Biochemist: What surface of the target does this nanobody cover?

Structural biologist: A mostly helical face of a DUF1617 family protein from Carnobacteriaceae, where nonpolar patches lie among charged side chains. Every structure and outcome here is a computed prediction, not a laboratory measurement.

Biochemist: The target sequence is: MKNYEIANINGVLMELLDQPIKGKLKFKLFKLKVELENKLKVVSETLKDVEDEEERTEIINEEQEVSFETFEESDLENLELSIRQLSALQPILKGEC

The starting nanobody is: QVQLAESGGGLVQAGGSLRLSCAASGRLSDFNVAGWFRQAPGKERDFVAGIDIIFRIIYYADSVKGRFTITRDNYKNTLYLQMDSLKPEDTAVYYCKGDNGFDYKSTDGGVWGQGTLVTVSS

Structure prediction before any mutation:
């Protein structure tokens, strides 16, 4: 998962916090939130020391291993999502393999 | 150590506009996230708008989308909130916050300004 994707997903999770979320989905999203924040901590500390825009672009496009349970679109049916939010969440959704 | 100071609050009629400023004593880019919160009398602080400074992503509360615009001036180390189409329910003390976490909506921790009062009369 690319670092900018991690940041976009984390931002959408924060937008969703005001919605009531039922049991299993709540725990699944909480675990995802914790994992993403741990990954972002290292990236954000690195980027604060980077002044060159080309180097910055390389770092935000680097991939990291992110450990999470894949989500199905049905997992999200109870949430009110904009098209932009759904698009940002694509990396955590089950796709064709 | 970075300190924040809000200005630009005041009294305005419904449908009017105000622009709030948040001046930082140091670099805004030293924060991960920065944003605006508001607190109406007897209520908790609510998120209004925020910026992920690291990834340059902007967020708005649903109640202000399309009416409020958050901007940042890198040279002046100042965060702005342009508030248009103001309503009586926007009446609150507005606070600027900077934080080194990743939760732009959190009211825990961070660096807060003193607040600026916005009153919207009907």
């Amino acid at each position: 998962m690319k670092n900018y994707e991690i940041a976009n997903i984390n931002g959408v999770l924060m937008e969703l916090l005001d919605q009531p979320i039922k049991g299993k989905l709540k725990f699944k999203l909480f675990k995802l939130k914790v994992e993403l924040e741990n990954k972002l901590k290292v990236v954000s500390e690195t980027l604060k020391d980077v002044e060159d825009e080309e180097e910055r672009t390389e770092i935000i496009n680097e991939e990291q291993e992110v450990s999470f349970e894949t989500f199905e679109e049905s997992d999200l049916e109870n949430l009110e999502l904009s098209i932009r939010q759904l698009s940002a969440l694509q990396p955590i959704l089950k796709g064709e393999c | 150590q970075v300190q924040l100071a809000e200005s630009g609050g005041g009294l305005v009629q419904a449908g009017g506009s105000l622009r709030l400023s948040c001046a930082a004593s140091g670099r805004l880019s030293d924060f991960n996230v920065a944003g605006w919160f508001r607190q109406a009398p007897g209520k908790e602080r609510d998120f209004v708008a925020g910026i992920d400074i690291i990834f340059r992503i902007i967020y708005y509360a649903d109640s202000v989308k399309g009416r409020f615009t958050i901007t940042r001036d890198n040279y002046k180390n100042t965060l702005y909130l342009q508030m248009d189409s103001l309503k009586p329910e926007d009446t609150a003390v507005y606070y600027c916050k900077g934080d080194n976490g990743f939760d732009y909506k959190s009211t825990d921790g961070g660096v807060w300004g003193q607040g600026t009062l916005v009153t919207v009369s009907s």

Numbering runs sequentially along each chain, without an antibody scheme. What does mutating the binder's Ile57 to Asn do?

Structural biologist: Predicted binding is about the same. In CDR2, Ile57 only grazes target Ala7 and Asn8. Asn hydrogen-bonds to Asn8, and binder Phe102 gains a backbone hydrogen bond to target Asn10, without net benefit. The starting design remains the baseline.

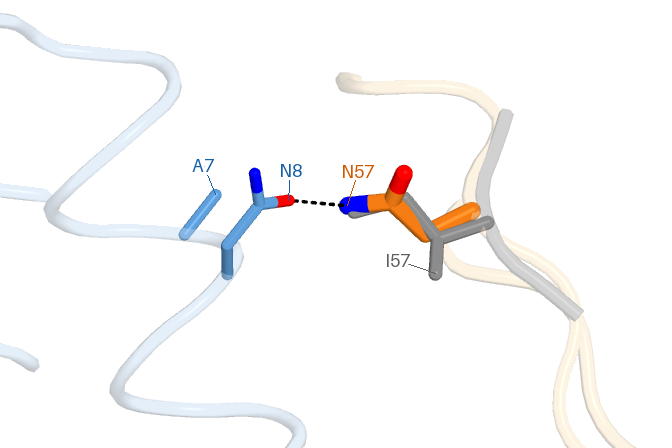
Ile57 to Asn beside target Ala7 and Asn8, with the old side chain gray, the new one orange and target residues blue. Throughout, dashed lines are the polar contacts of just the one model drawn; the text counts only contacts that most of the models share.

Biochemist: And Ser106 to Asp, in CDR3?

Structural biologist: It is predicted to leave binding essentially unchanged. Neither side chain steadily contacts the target, so the added charge has no evident partner. Ser stays.

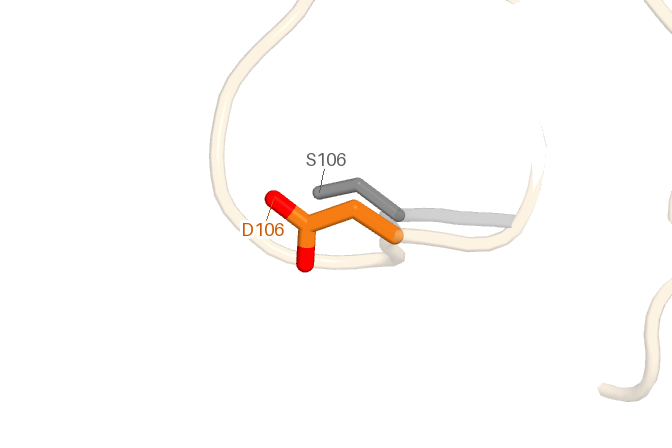
Ser106 to Asp, with no target residue close enough to draw.

Biochemist: What about Phe102 to Lys with Tyr104 to Ile?

Structural biologist: That candidate is predicted to impair binding severely. In baseline CDR3, Phe102 lies against target Glu37, Leu40, Lys41 and Ser44, while Tyr104 covers Gly11 and Met14 and hydrogen-bonds to the Gly11 backbone. Without both rings, no reliable binding arrangement emerges, though neither mutation can be blamed individually.

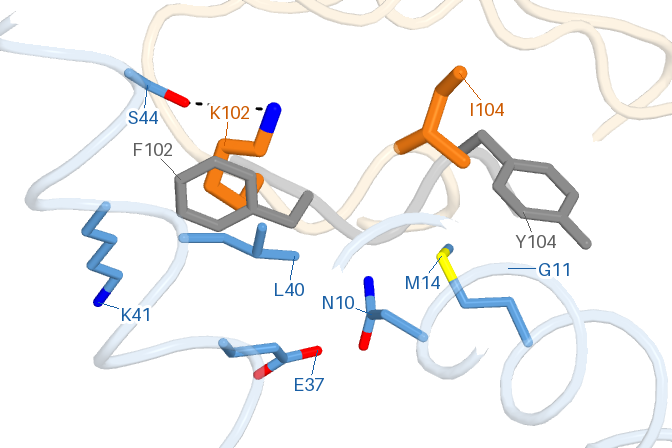
Phe102 to Lys and Tyr104 to Ile near target Gly11, Met14, Glu37, Leu40, Lys41 and Ser44.

Biochemist: Ser29 to Lys with Thr107 to Val?

Structural biologist: Together they are predicted to improve binding, and both enter the baseline. Ser29 in CDR1 has no steady contact, whereas Lys reaches target Glu51 to form a salt bridge. Position 107 in CDR3 has no stable contact either way. The bridge is a plausible explanation, but the mutations aren't separated.

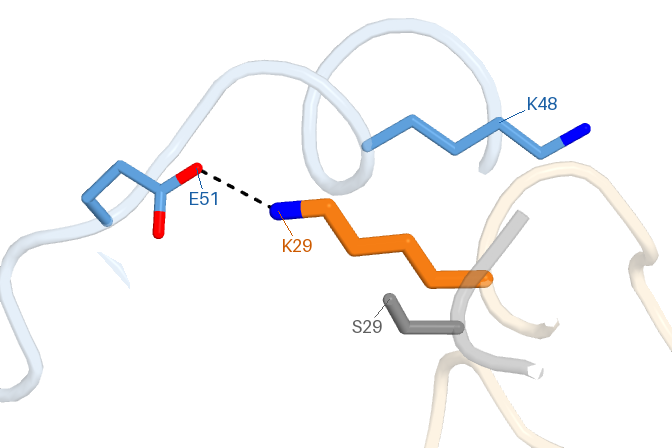
Ser29 to Lys near target Lys48 and Glu51.

Biochemist: How does Phe31 to Asp with Lys105 to Trp fare?

Structural biologist: It is predicted to impair binding greatly, and the baseline stands. Phe31 only brushes target Lys48, but Lys105 rests on Met14 and forms a salt bridge with Asp18. The mutant cannot be placed reliably. Trp cannot supply that charge pairing, though losing Phe31 might also unsettle CDR1.

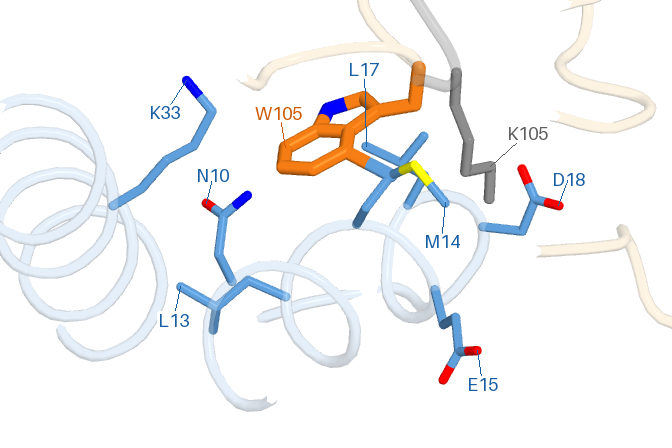
Lys105 to Trp near target Met14, Glu15, Leu17 and Asp18.

Biochemist: Asp103 to Arg?

Structural biologist: This mutation is predicted to impair binding sharply. Asp103 in CDR3 sits against target Met14, and with Arg the complex becomes uncertain. Target Lys33 is nearby, so a bulky positive side chain may be repelled.

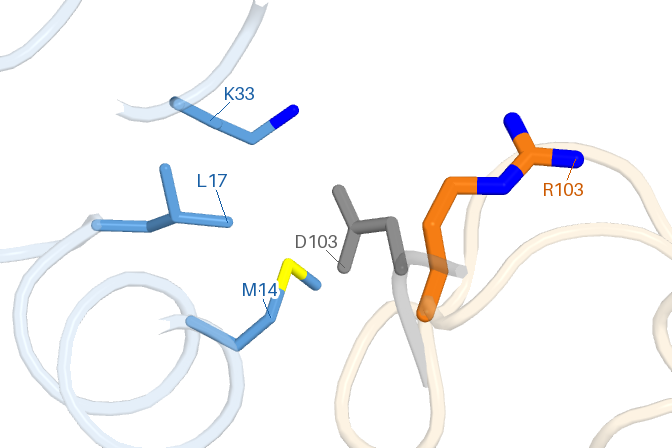
Asp103 to Arg near target Met14, Leu17 and Lys33.

Biochemist: And Asp103 to Glu?

Structural biologist: Little change in binding is predicted, so Asp stays. Glu keeps the Met14 contact and reaches Lys33 for a salt bridge. However, it also approaches the target's negative Glu37, and binder Tyr59 loses contact with Glu15. These effects may cancel.

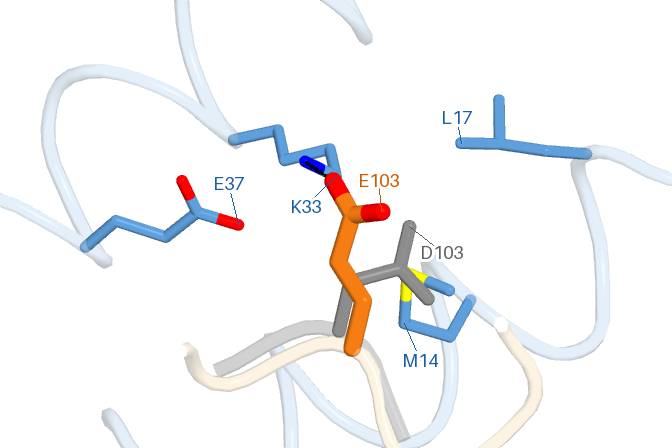
Asp103 to Glu near target Met14, Leu17, Lys33 and Glu37.

Biochemist: What happens with Asn32 to Val, in CDR1?

Structural biologist: Val is predicted to impair binding and is dropped. Asn hydrogen-bonds to target Lys48, which Val hardly reaches. A short, nonpolar side chain seems poorly suited to this polar spot.

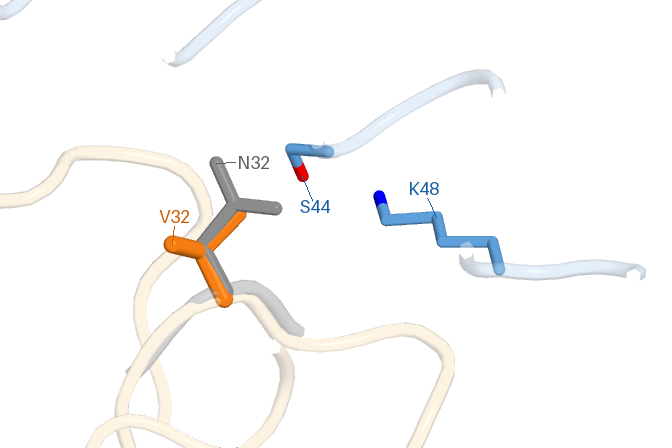
Asn32 to Val near target Ser44 and Lys48.

Biochemist: Asp52 to Asn, in CDR2?

Structural biologist: That is predicted to improve binding, and it joins the baseline. The contacts don't explain why: neither residue steadily touches the target, and binder Tyr59 loses its packing against Glu15. Removing a negative charge near an acidic target might help, but that is conjecture.

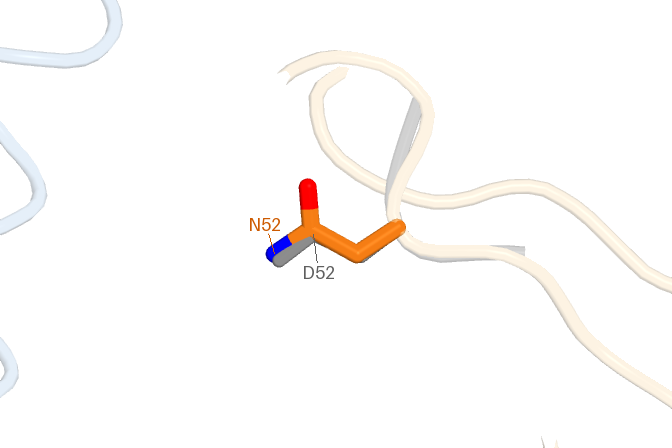
Asp52 to Asn, with no target residue close enough to draw.

Biochemist: What about Ile54 to Leu?

Structural biologist: Binding is predicted to hold about level, and Ile stays. Both CDR2 residues nestle against target Ser44, Leu47 and Lys48, with a backbone hydrogen bond to target Arg56. Either hydrocarbon shape appears to fit, although binder Asn32 loses its bond to Lys48.

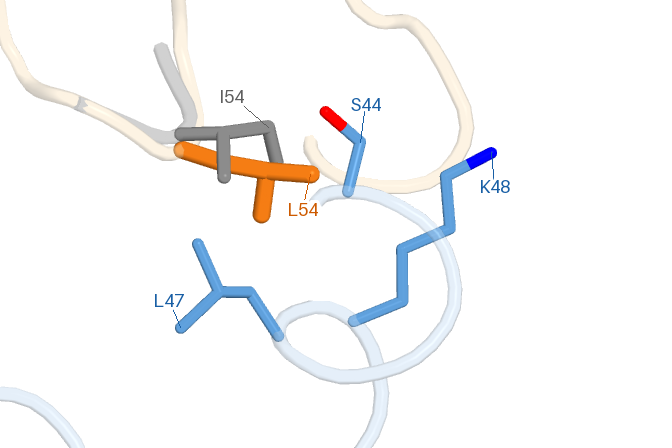
Ile54 to Leu against target Ser44, Leu47 and Lys48.

Biochemist: Asp30 to Trp with Tyr59 to Asn?

Structural biologist: The pair is predicted to impair binding markedly and is set aside. Asp30 in CDR1 makes a backbone hydrogen bond to target Lys48, and Tyr59 lies over Gly11. The candidate has no dependable docked arrangement. Added bulk at 30, the lost ring at 59, or both could be responsible.

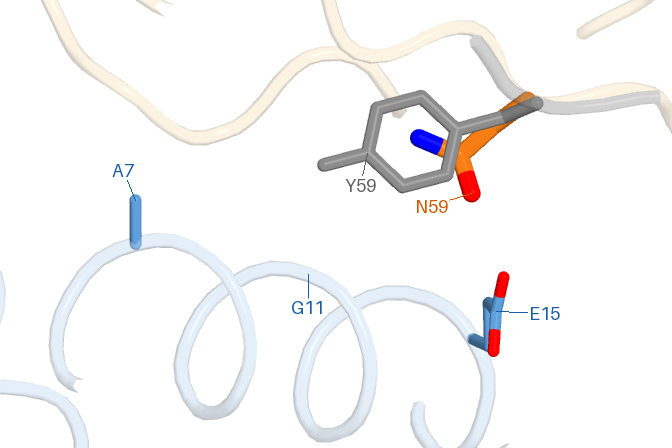
Tyr59 to Asn near target Ala7, Gly11 and Glu15.

Biochemist: And Tyr104 to Arg?

Structural biologist: It is predicted to impair binding heavily, so Tyr stays. Arg preserves the hydrogen bond to the target's Gly11 backbone and adds a salt bridge with Glu15. But the packing on Met14 disappears, as does binder Asn32's bond to Lys48. The ring against methionine appears to be worth more than the charge pair.

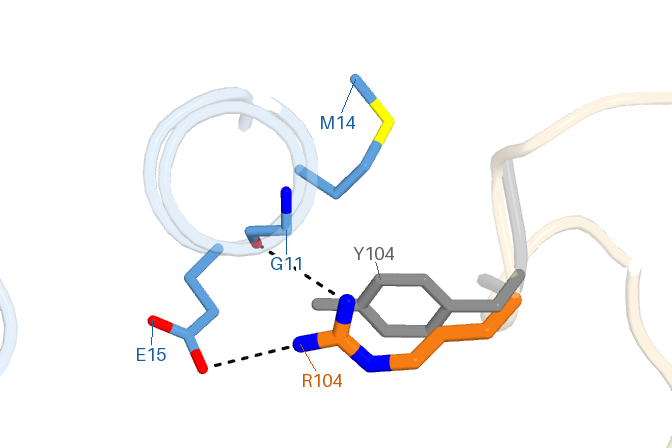
Tyr104 to Arg near target Gly11, Met14 and Glu15.

Biochemist: Ile57 to Thr?

Structural biologist: Thr is predicted to impair binding substantially, and the baseline holds. Ile57 now packs against target Ala7 and Asn8, while Thr makes no lasting contact. Binder Asn32 and Ile54 also lose contacts with Lys48, and Phe55 with Leu47. Since Asn was tolerated earlier and reached Asn8, the problem may be reach rather than polarity.

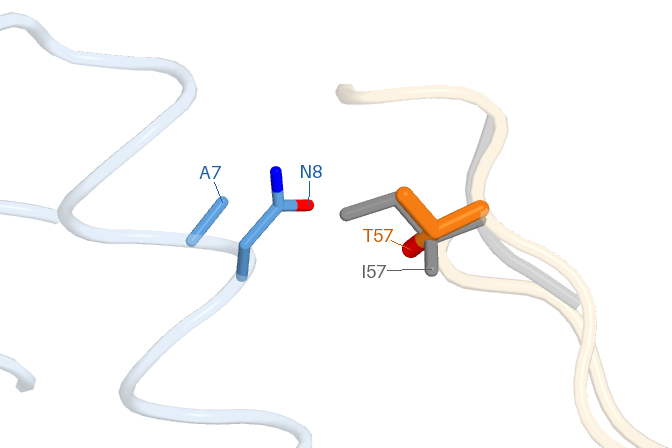
Ile57 to Thr beside target Ala7 and Asn8.

Biochemist: How about Phe102 to Ser?

Structural biologist: That is predicted to impair binding, so Phe stays. Ser hydrogen-bonds to target Asn10 but gives up the packing on Glu37, Leu40, Lys41 and Ser44. A small hydroxyl probably cannot replace a ring lying across leucine and the hydrocarbon stems of charged residues.

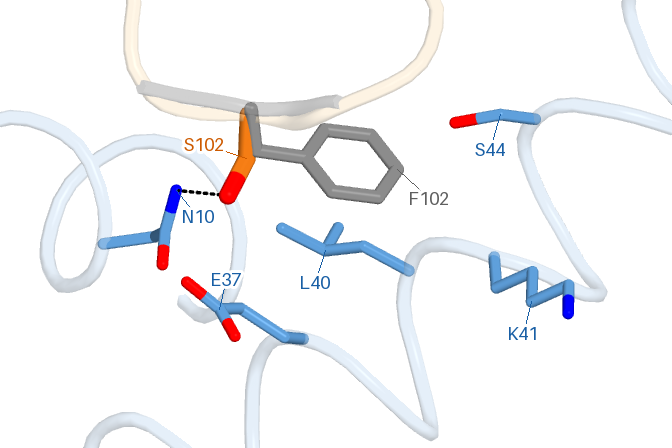
Phe102 to Ser near target Asn10, Glu37, Leu40, Lys41 and Ser44.

Biochemist: Lys29 to Tyr with Arg56 to Lys?

Structural biologist: This candidate is predicted to impair binding drastically. In the baseline, Lys29 bonds to the target's Lys48 backbone and pairs with Glu51. Binder Arg56 pairs with Glu53 and leans on the target's own Arg56, despite their like charges. The mutant yields no trustworthy complex. Tyr removes a charge and Lys removes arginine's flat end group, and either could matter.

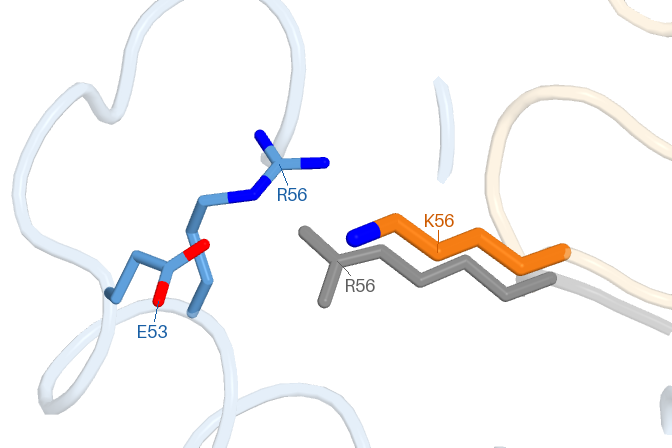
Arg56 to Lys near target Glu53 and Arg56.

Biochemist: Asn32 to Gln?

Structural biologist: Gln is predicted to improve binding and is carried into the baseline. The longer amide hydrogen-bonds to target Ser44 instead of Lys48. Binder Lys29 trades its Glu51 salt bridge for a bond to the Val50 backbone, Tyr59 regains Glu15, and Phe102 reaches Met14. Meanwhile Asp30 loses its Lys48 bond and Phe55 its Asn3 contact. The gain may come from this wider resettling.

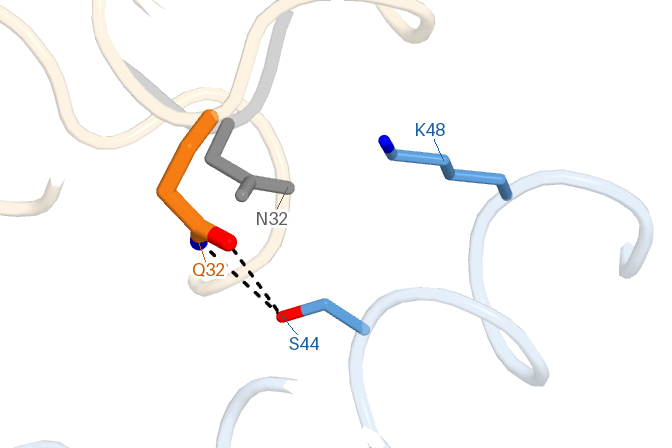
Asn32 to Gln near target Ser44 and Lys48.

Biochemist: And Tyr59 to Arg?

Structural biologist: Arg is predicted to impair binding, so Tyr stays. Tyr covers target Gly11 and Glu15. Arg forms a salt bridge with Glu15 but leaves Gly11 and approaches the target's positive Arg84. Binder Phe102 also loses Met14, and Tyr104 loses Glu15. A flat ring seems better suited to the surface that glycine leaves open.

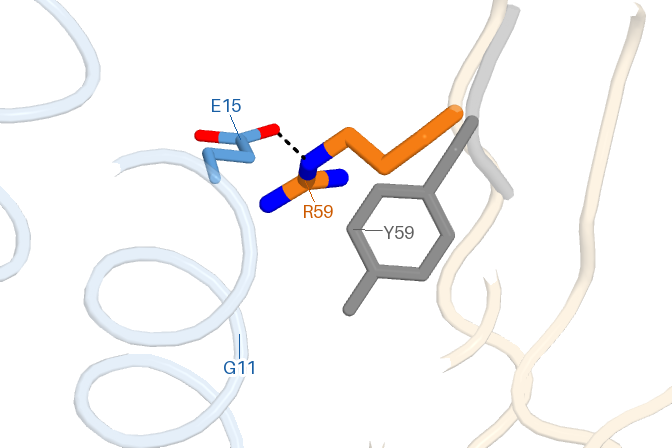
Tyr59 to Arg near target Gly11 and Glu15.

Biochemist: Which design comes out best overall?

Structural biologist: The one carrying Ser29 to Lys, Asn32 to Gln, Asp52 to Asn and Thr107 to Val. It is predicted to bind far better than the start, with a confidently modelled interface.

Its sequence is: QVQLAESGGGLVQAGGSLRLSCAASGRLKDFQVAGWFRQAPGKERDFVAGINIIFRIIYYADSVKGRFTITRDNYKNTLYLQMDSLKPEDTAVYYCKGDNGFDYKSVDGGVWGQGTLVTVSS

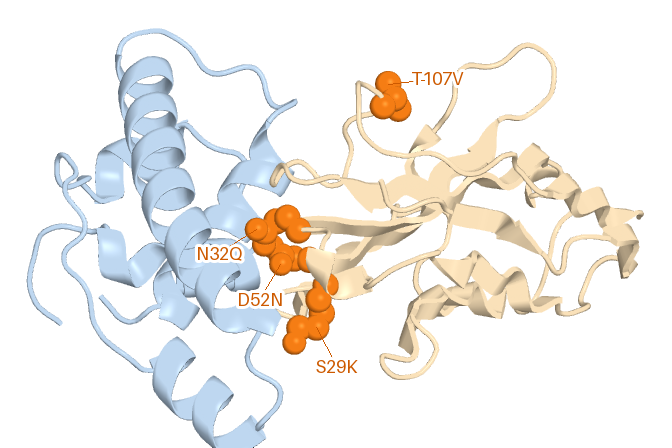
The final complex, with the target pale blue, the binder pale orange and side chains that differ from the start as orange spheres.

Biochemist: So what does this target want from a binder?

Structural biologist: The predictions favor a nonpolar core. Binder Phe102 spans target Met14 and Leu40, Tyr104 covers Met14, and Tyr59 lies over Gly11. Ile or Leu at 54 meets Leu47, as does Phe55, which is never varied, while 57 needs enough reach for Ala7 or Asn8.

Around that core, they favor Gln32 bonding to target Ser44, an acid at 103 and neutral Asn52. The final design also pairs binder Arg27 with Asp49, Arg56 with Glu53 and Lys105 with Asp18, and Lys29 bonds to the target backbone, though these contributions are not isolated. The predictions argue against Arg at 103, Val at 32, Thr at 57 and, above all, trading an aromatic ring's packing for a lone hydrogen bond or salt bridge.